# Fitting an antibody to an acidic face of an HxlR regulator

A protein surface crowded with carboxylates is an awkward thing to bind. Water already serves those groups well, so a binder that covers them must offer hydrogen bonds or positive charge in return, while finding what nonpolar surface it can. This site, on an HxlR family transcriptional regulator from Actinomycetes, posed that problem, with a few arginines mixed in among the acids.

Target sequence: MVTKQFEGLPEDADLRRADSLAREIFSDIANKWALLIIEALSERTLRFNELRTEVQGISHKMLTQNLRMLERNGLVEREVYPTVPPRVEYTLTEPGQGLRATVDAMCDWTQRYLRDIEAARRR

Starting antibody Fv: VH: QVQLKESGPGILQPSQTLSLTCSFSGFSSKLSSMIVSWIRQPSGKGLEWLAHILFEDKKSYNPSLKSRLKISKDTSNNQVFLKITSVDTADTATYYCVQIQRQYWGQGTSVTVSS VL: DIVLTQSPGSLAVSLGQRATISCRASESVLALYGARLHWYQQKPGQPPKLLIYRARFRDSGIPDRFSGSGSRTDFTLTINPVEADDVATYYCQQSMGYIFTFGAGTKLEIK

Modelled complex:
């Protein structure tokens, strides 16, 4: 088995950084609120209160925390308009749309195998 | 003021390629983060979705038309393009471009394929 | 492709009354956290205008006399009370898998 002899190449360093970053982002978004927010923004630019309405049951605090995390990870863009009162809008970024497509694929997989998954979980 | 404007040939002949341009002005957001769609409507008939582009590598096409459709972006010039190859009279319609997230619609451009 | 069947094809309703428009999808349009079914209004000579997104949320500026309901495959747009300004054609639209399909439309007229 020929492995490990290619470590240390510039391409390997990039791959290790991408792997580490993917694990950090996945850890941050592995909660129901983050996934709901990504889904809500998949086709819509929304204000904070519109997001609270669409993401049923989320508290003001939880929405604030998740939006800050998503913005910090470069997945959501926050735009402030200098109106009175100020208008704040949230949009998925290009990386956010890429991640959303991955989340959608996982949801499709779950729906396709729903019975099998539910049966296994009841055991 | 935010505007989308479609432009196209107006009239073309069967077997030609229809080229449509959607131009964006007054947007503060980058075109690369926008979801842009093309939707058409024959006179007196319903709406038919043609394509989306989210970013250069993520595109979706109407499956029944996919072999004839090409969508692309030019973020430098704030434009989105749609090409439809091998047109016939069934392609006669008003063509709309739409920015999906904020629901900005162009006024539409009329295209007639004359025999 | 998910086929959307609207009914009725047209209806005439008296001012102040309720209008109900149905949309049935050939397969579920329920995503993880809501239906990807939307309603548009189109007046002659104008582009379509979004009314309701994700089955039940009104777009900004849409009066609350427009409401949507339904689940999985069966959806309803309700206009109550109907006003003269509501004369238009109404379309349902689904967005599952980044592929849009539209219903054939329902034309609303005032009696």
């Amino acid at each position: 088995m020929v492995t490990k002899q290619f470590e240390g190449l510039p391409e390997d360093a990039d791959l290790r950084r991408a792997d580490s970053l993917a694990r950090e982002i996945f850890s941050d978004i592995a909660n129901k609120w983050a996934l709901l927010i990504i889904e809500a923004l998949s086709e819509r630019t929304l204000r904070f209160n519109e997001l609270r309405t669409e993401v049923q049951g989320i508290s003001h605090k939880m929405l604030t925390q998740n939006l800050r995390m998503l913005e910090r990870n470069g997945l959501v863009e926050r735009e402030v308009y200098p109106t009175v009162p100020p208008r704040v809008e949230y949009t998925l970024t290009e990386p956010g749309q890429g991640l959303r497509a991955t989340v959608d694929a996982m949801c499709d997989w779950t729906q396709r195998y729903l019975r099998d998954i539910e049966a296994a979980r009841r055991r | 003021q935010v505007q989308l404007k479609e432009s196209g040939p107006g009239i073309l002949q069967p077997s030609q390629t229809l080229s449509l341009t959607c131009s964006f002005s007054g947007f503060s957001s980058k075109l690369s983060s926008m979801i842009v769609s093309w939707i058409r409507q024959p006179s007196g008939k319903g709406l038919e979705w043609l394509a989306h582009i989210l970013f250069e590598d993520k595109k979706s096409y109407n499956p029944s038309l996919k072999s004839r459709l090409k969508i692309s972006k030019d973020t430098s010039n704030n434009q989105v393009f749609l090409k439809i190859t091998s047109v016939d009279t069934a392609d006669t319609a008003t063509y709309y471009c739409v920015q999906i997230q904020r629901q900005y619609w162009g006024q539409g451009t009329s295209v007639t394929v004359s025999s | 492709d998910i086929v959307l069947t609207q009914s009725p094809g047209s209806l005439a309703v008296s001012l102040g009354q309720r209008a109900t428009i149905s949309c049935r999808a050939s397969e579920s349009v329920l995503a993880l956290y809501g239906a990807r079914l939307h309603w548009y209004q189109q007046k002659p000579g104008q582009p379509p205008k979004l009314l309701i997104y994700r089955a039940r949320f009104r777009d900004s500026g849409i009066p609350d006399r427009f409401s949507g309901s339904g689940s999985r495959t069966d959806f309803t747009l309700t206009i109550n009370p109907v006003e003269a300004d509501d004369v238009a054609t109404y379309y349902c639209q689904q967005s599952m898998g980044y592929i849009f399909t539209f219903g054939a439309g329902t034309k609303l007229e005032i009696k």

All structures here were computed, as was every verdict on whether binding rose, fell or held; nothing was measured. Antibody residues are marked HC (heavy chain) or LC (light chain) and numbered sequentially along each chain, while unmarked residues belong to the target. Each variant was compared with the parent, meaning the best design up to that point.

## The light chain around E39 and E43

The first variant was LC S95H/Y98W. The serine had hydrogen-bonded to E43, and the tyrosine both lay against R100 and hydrogen-bonded to it. As far as predicted binding went, the pair was detrimental. Histidine kept the bond to E43, while tryptophan touched R100 without bonding to it. The larger side chains may have fitted poorly, though the contacts did not single out a cause.

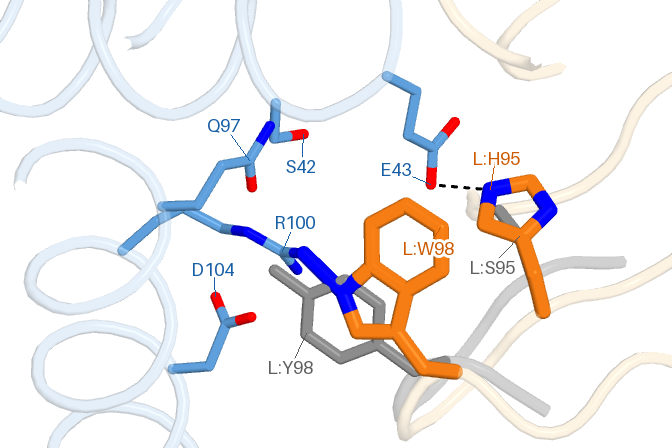
LC S95H/Y98W near E43 and R100, with old side chains in gray, new ones in orange and target residues in blue. Each close-up shows one of several predicted models, with close polar atoms joined by dashes; only those that persist from model to model count as bonds in the text.

LC R36L/Y53V replaced an arginine that formed salt bridges with E39 and D104, despite lying near R100, and a framework tyrosine that rested on R44. The prediction was a severe regression from the parent. The complex could no longer be modelled reliably, leaving no new contacts to read. Losing charge pairing and an aromatic surface together was plausibly too much.

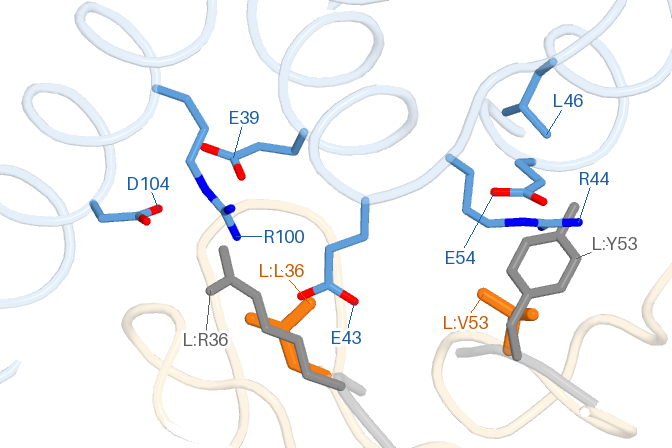
LC R36L/Y53V with E39, R44 and D104.

## The outer loops and the central acids

HC S33W and LC S60D changed two serines, the former grazing E77 and L92, the latter without a lasting contact. Carrying both, the antibody was predicted to bind about as well as the parent. Tryptophan settled against T93 and E94, and aspartate paired with R47 and R87, though close to E50. Elsewhere, LC R36 lost its bridge to D104 and LC L30 its backbone bond to Q111, so gains and losses may have cancelled.

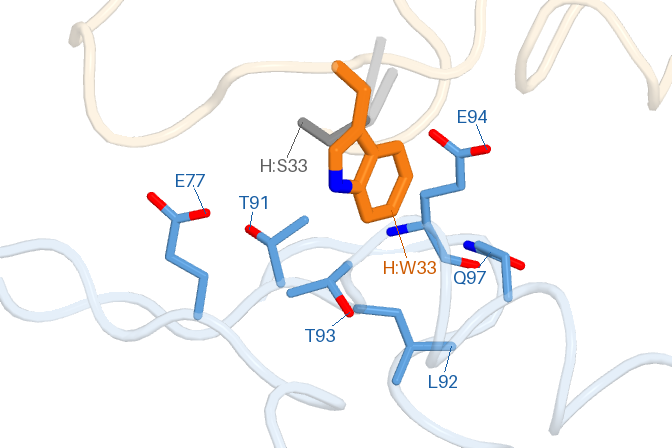
HC S33W beside T93 and E94.

LC Y33R/R36L removed a tyrosine lying on L35 and L36, along with the arginine bridging E39 and D104. Computed affinity decreased relative to the parent. The new arginine paired with E39 and E43 and bonded to S42, but the leucine found no steady partner, and LC H38 lost its bond to E43. Both variants containing LC R36L had now fared badly, suggesting that this arginine mattered, although it was never changed alone.

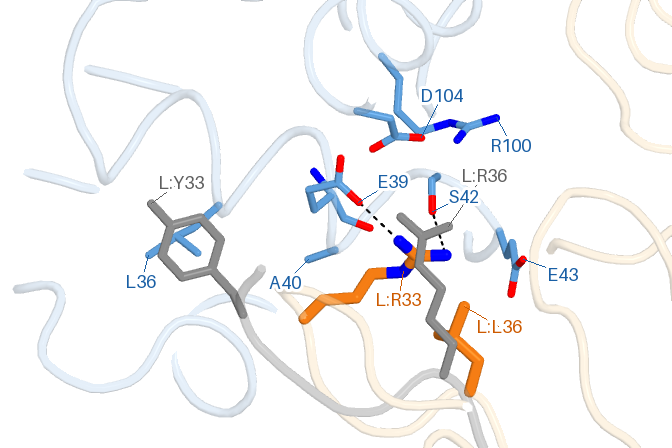
LC Y33R/R36L among L36, E39, E43 and D104.

## The E94 and R44 flanks

In HC F55N/K58L, the outgoing phenylalanine had leaned on E94, while the lysine had no persistent contact. For binding, the pair was predicted to be beneficial, and it became the parent. Asparagine hydrogen-bonded to E94, and leucine brushed Q97, G98 and A101. An amide probably suited the carboxylate better than a phenyl ring did, though the leucine may have contributed too.

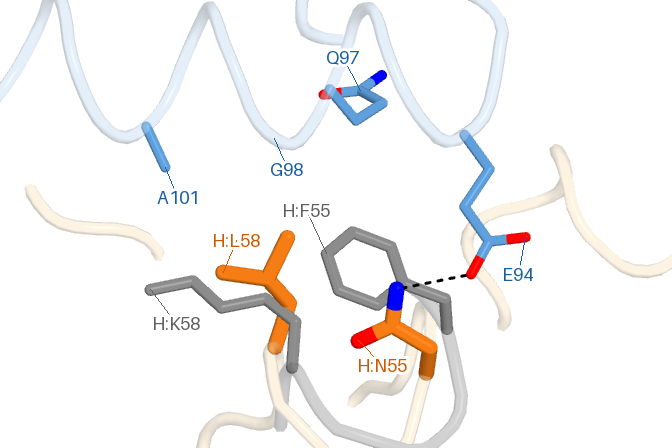
HC F55N/K58L facing E94, Q97, G98 and A101.

LC F57Y/D59F altered a phenylalanine resting on T53 and E54 and an aspartate paired with R44. The calculation showed essentially no change from the parent, which was kept. Tyrosine still touched E54, and the new phenylalanine lay against R44. Aromatic contact with arginine may have substituted for the salt bridge.

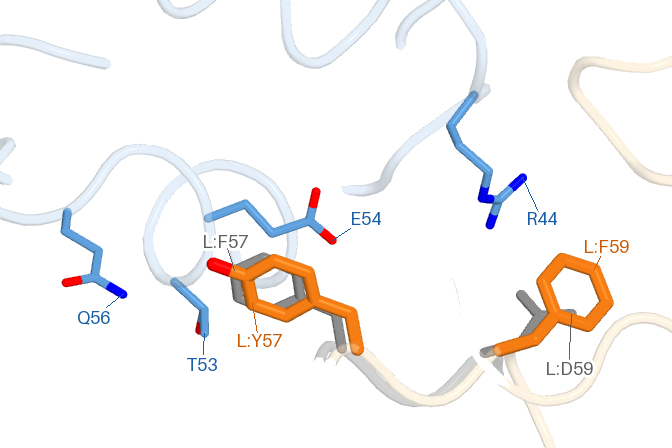
LC F57Y/D59F near R44, T53 and E54.

Next came HC S33N/I100L. By now the serine touched T93, and the isoleucine sat against E43. With these substitutions the antibody was probably a stronger binder, by prediction, and both were carried forward. Asparagine kept the T93 contact and added hydrogen bonds to E77 and the backbone of E94, whereas leucine only skimmed E43. Those bonds, which tryptophan had not made at this position, were the likeliest explanation.

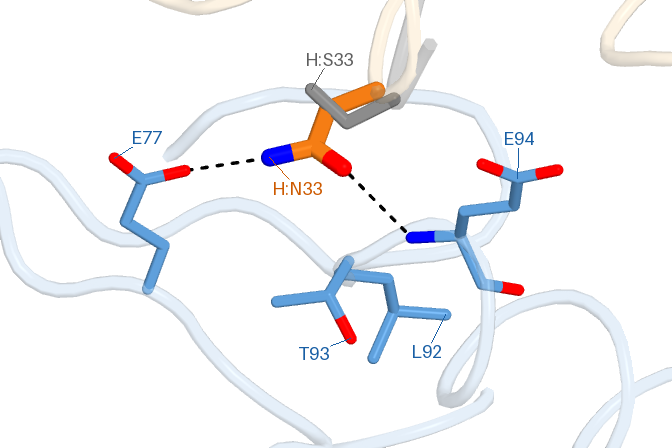
HC S33N with E77, T93 and E94.

## The light-chain loops along the target's helices

LC A31G/R56L changed residues that only glanced off E39 and Q56, respectively. Modelled affinity roughly matched the parent's, and neither substitution was kept. The new residues made no steady contact, so apparently little had been at stake.

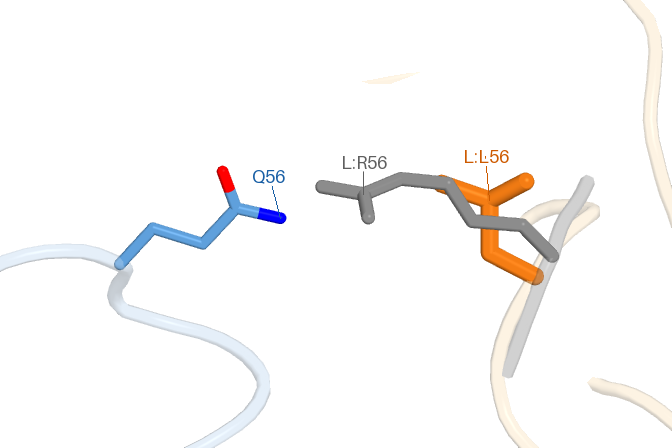
LC R56L near Q56.

LC Y33T/Y98F replaced two tyrosines, one covering L35, L36 and E39, the other bonded to R100. In terms of predicted binding this was beneficial, giving a new parent. Threonine stayed against L36 and E39 and hydrogen-bonded to E39 through both side chain and backbone. Phenylalanine spread across S42, E43 and R100, and LC R36 gained a bond to S42. Either substitution could have helped. The tyrosine's bond to R100 was evidently dispensable, so its loss alone was a poor explanation for the earlier tryptophan result.

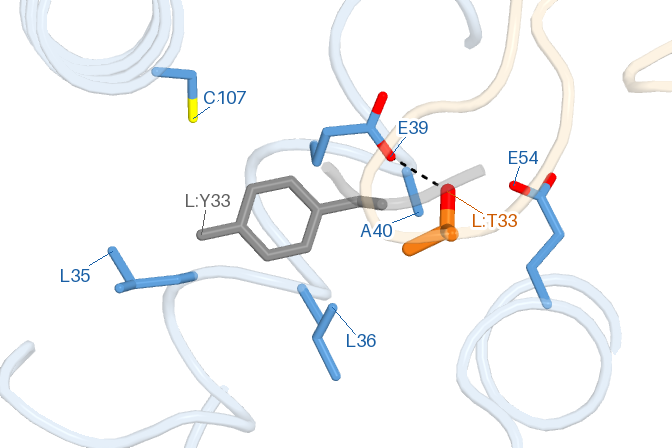
LC Y33T beside L35, L36 and E39.

## The two sides of the site: E94 and E39

HC I35L/N55D came with LC L32I. The isoleucine had lightly touched S42 and Q97, the asparagine had bonded to E94, and the leucine had contacted E39. The computed result was a large regression from the parent. HC L35 made the same faint contacts, and LC I32 reached L35, L36, E39 and C107. Aspartate, however, put a negative charge beside E94 in place of the hydrogen bond, making repulsion the leading suspect.

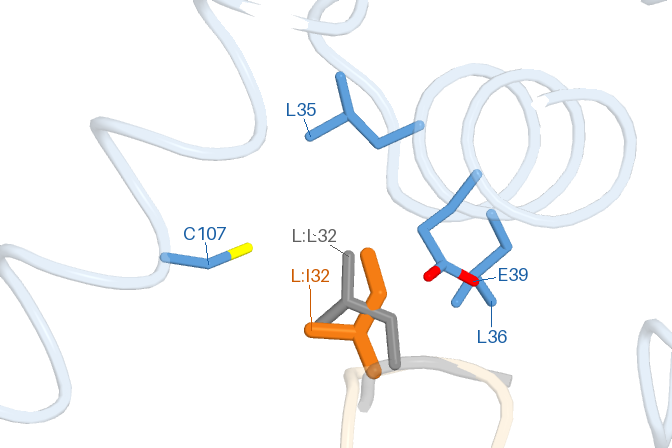
LC L32I among L35, L36, E39 and C107.

HC N55Y with LC H38R changed that same asparagine and a histidine then only grazing E43. This antibody was expected to be a weaker binder than the parent. Arginine formed a salt bridge with E43, but tyrosine lay against E94 without bonding, and HC L54 lost contact with E94. Phenylalanine, aspartate and tyrosine at HC 55 all lacked the asparagine's bond, which supported its value, although each comparison included other changes.

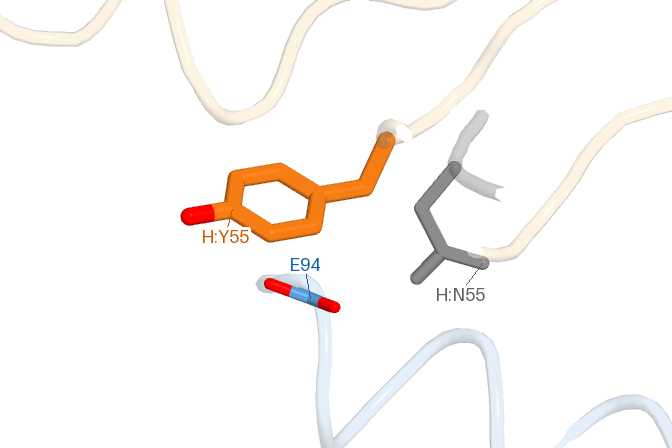
HC N55Y against E94.

## From the central acids to the rim

LC A31S/F100Y added hydroxyls to residues that scarcely reached E39 and E43, respectively. Predicted affinity stayed about level, and the parent stood. Serine bonded to E39 and tyrosine to E43, while HC L100 lost contact with E43. The new bonds may merely have repaid the cost of displacing water.

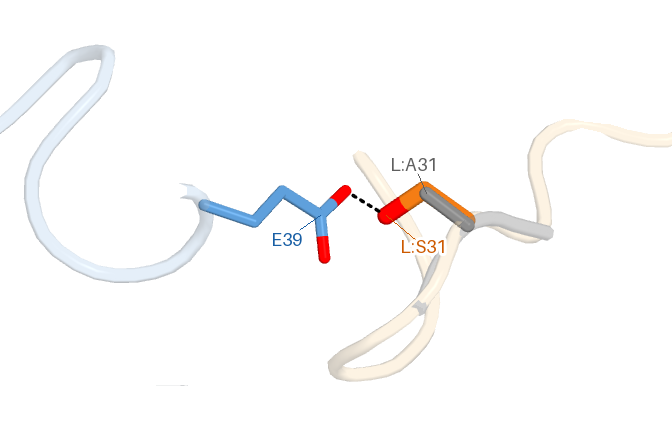
LC A31S next to E39.

LC A31R/G34M/L37F replaced the alanine grazing E39 and two residues with no regular target contact. For binding, the computed effect was beneficial, and this became the parent. Arginine lay along E39 and C107 and formed salt bridges with D104 and D108, while methionine covered E39, A40 and E54. Phenylalanine stayed clear of the target, and LC T33 gave up its contacts with L36 and its side-chain hold on E39. Reaching acids that glycine and serine had not reached at LC 31 probably helped, but the methionine could share the credit.

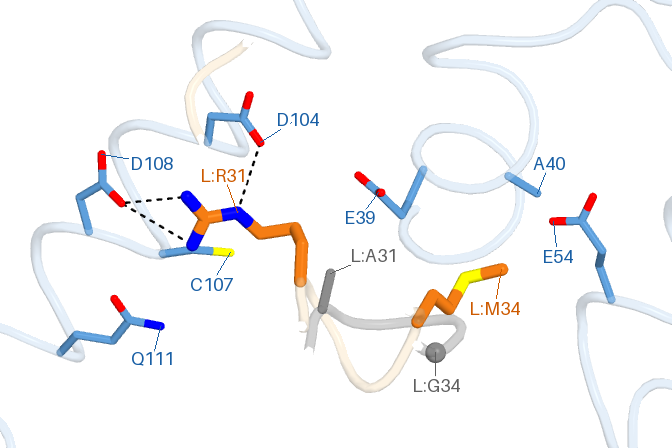
LC A31R/G34M with E39, A40, E54, D104, C107 and D108.

HC S28Y with LC R56Y exchanged a serine bonded to E79 and Y81 and the arginine at the fringe of Q56. The prediction showed no real change from the parent. HC Y28 rested on Y81 and P82, perhaps trading polar contact for comparable nonpolar contact, while LC Y56 found no partner.

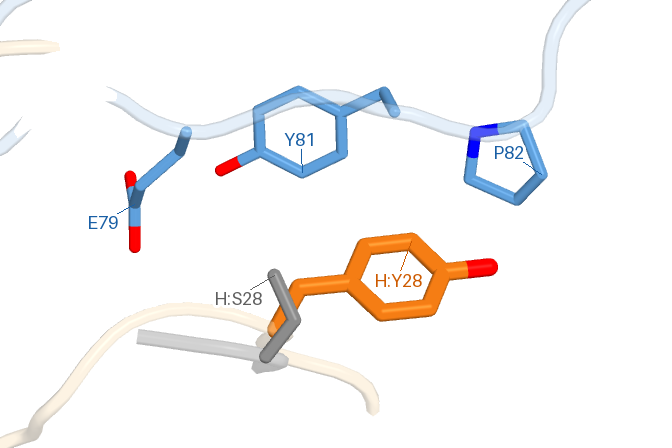
HC S28Y near E79, Y81 and P82.

## What this target wants

The best design carried HC S33N/F55N/K58L/I100L and LC A31R/Y33T/G34M/L37F/Y98F. It was predicted to bind far better than the starting antibody, with a confidently modelled interface.

Final sequence: VH: QVQLKESGPGILQPSQTLSLTCSFSGFSSKLSNMIVSWIRQPSGKGLEWLAHILNEDLKSYNPSLKSRLKISKDTSNNQVFLKITSVDTADTATYYCVQLQRQYWGQGTSVTVSS VL: DIVLTQSPGSLAVSLGQRATISCRASESVLRLTMARFHWYQQKPGQPPKLLIYRARFRDSGIPDRFSGSGSRTDFTLTINPVEADDVATYYCQQSMGFIFTFGAGTKLEIK

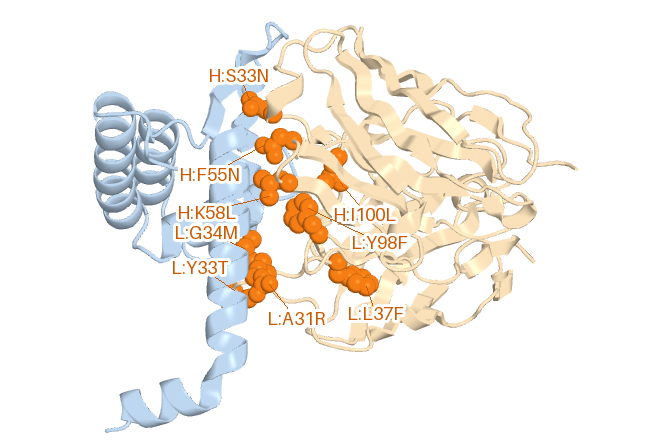
The final complex, with the target in pale blue, the antibody in pale orange and side chains that differ from the start as orange spheres.

The predictions favored arginines at LC 31 and LC 36, facing E39, D104 and D108, and small neutral amides at HC 33 and HC 55, bonding to E77 and E94. Nonpolar side chains suited LC 34, over A40 and its acidic neighbours, and HC 58, against Q97, as did phenylalanine at LC 98, against R100. These preferences were all inferred from combined substitutions.

Unchanged residues also carried the modelled interface. HC R102 paired with E79 and E89, LC R54 with E39 and E54, and HC Q101 bonded to R44 and the backbone of T45. LC H38 and LC S95 bonded to E43, while LC Y53 lay on R44.

The predictions argued against an acid or an aromatic ring at HC 55, against enlarging LC 95 and LC 98 together, and against removing LC R36, especially along with LC Y53. Extra hydrogen bonds or salt bridges did not guarantee a gain, so each is best weighed against the contacts it displaces.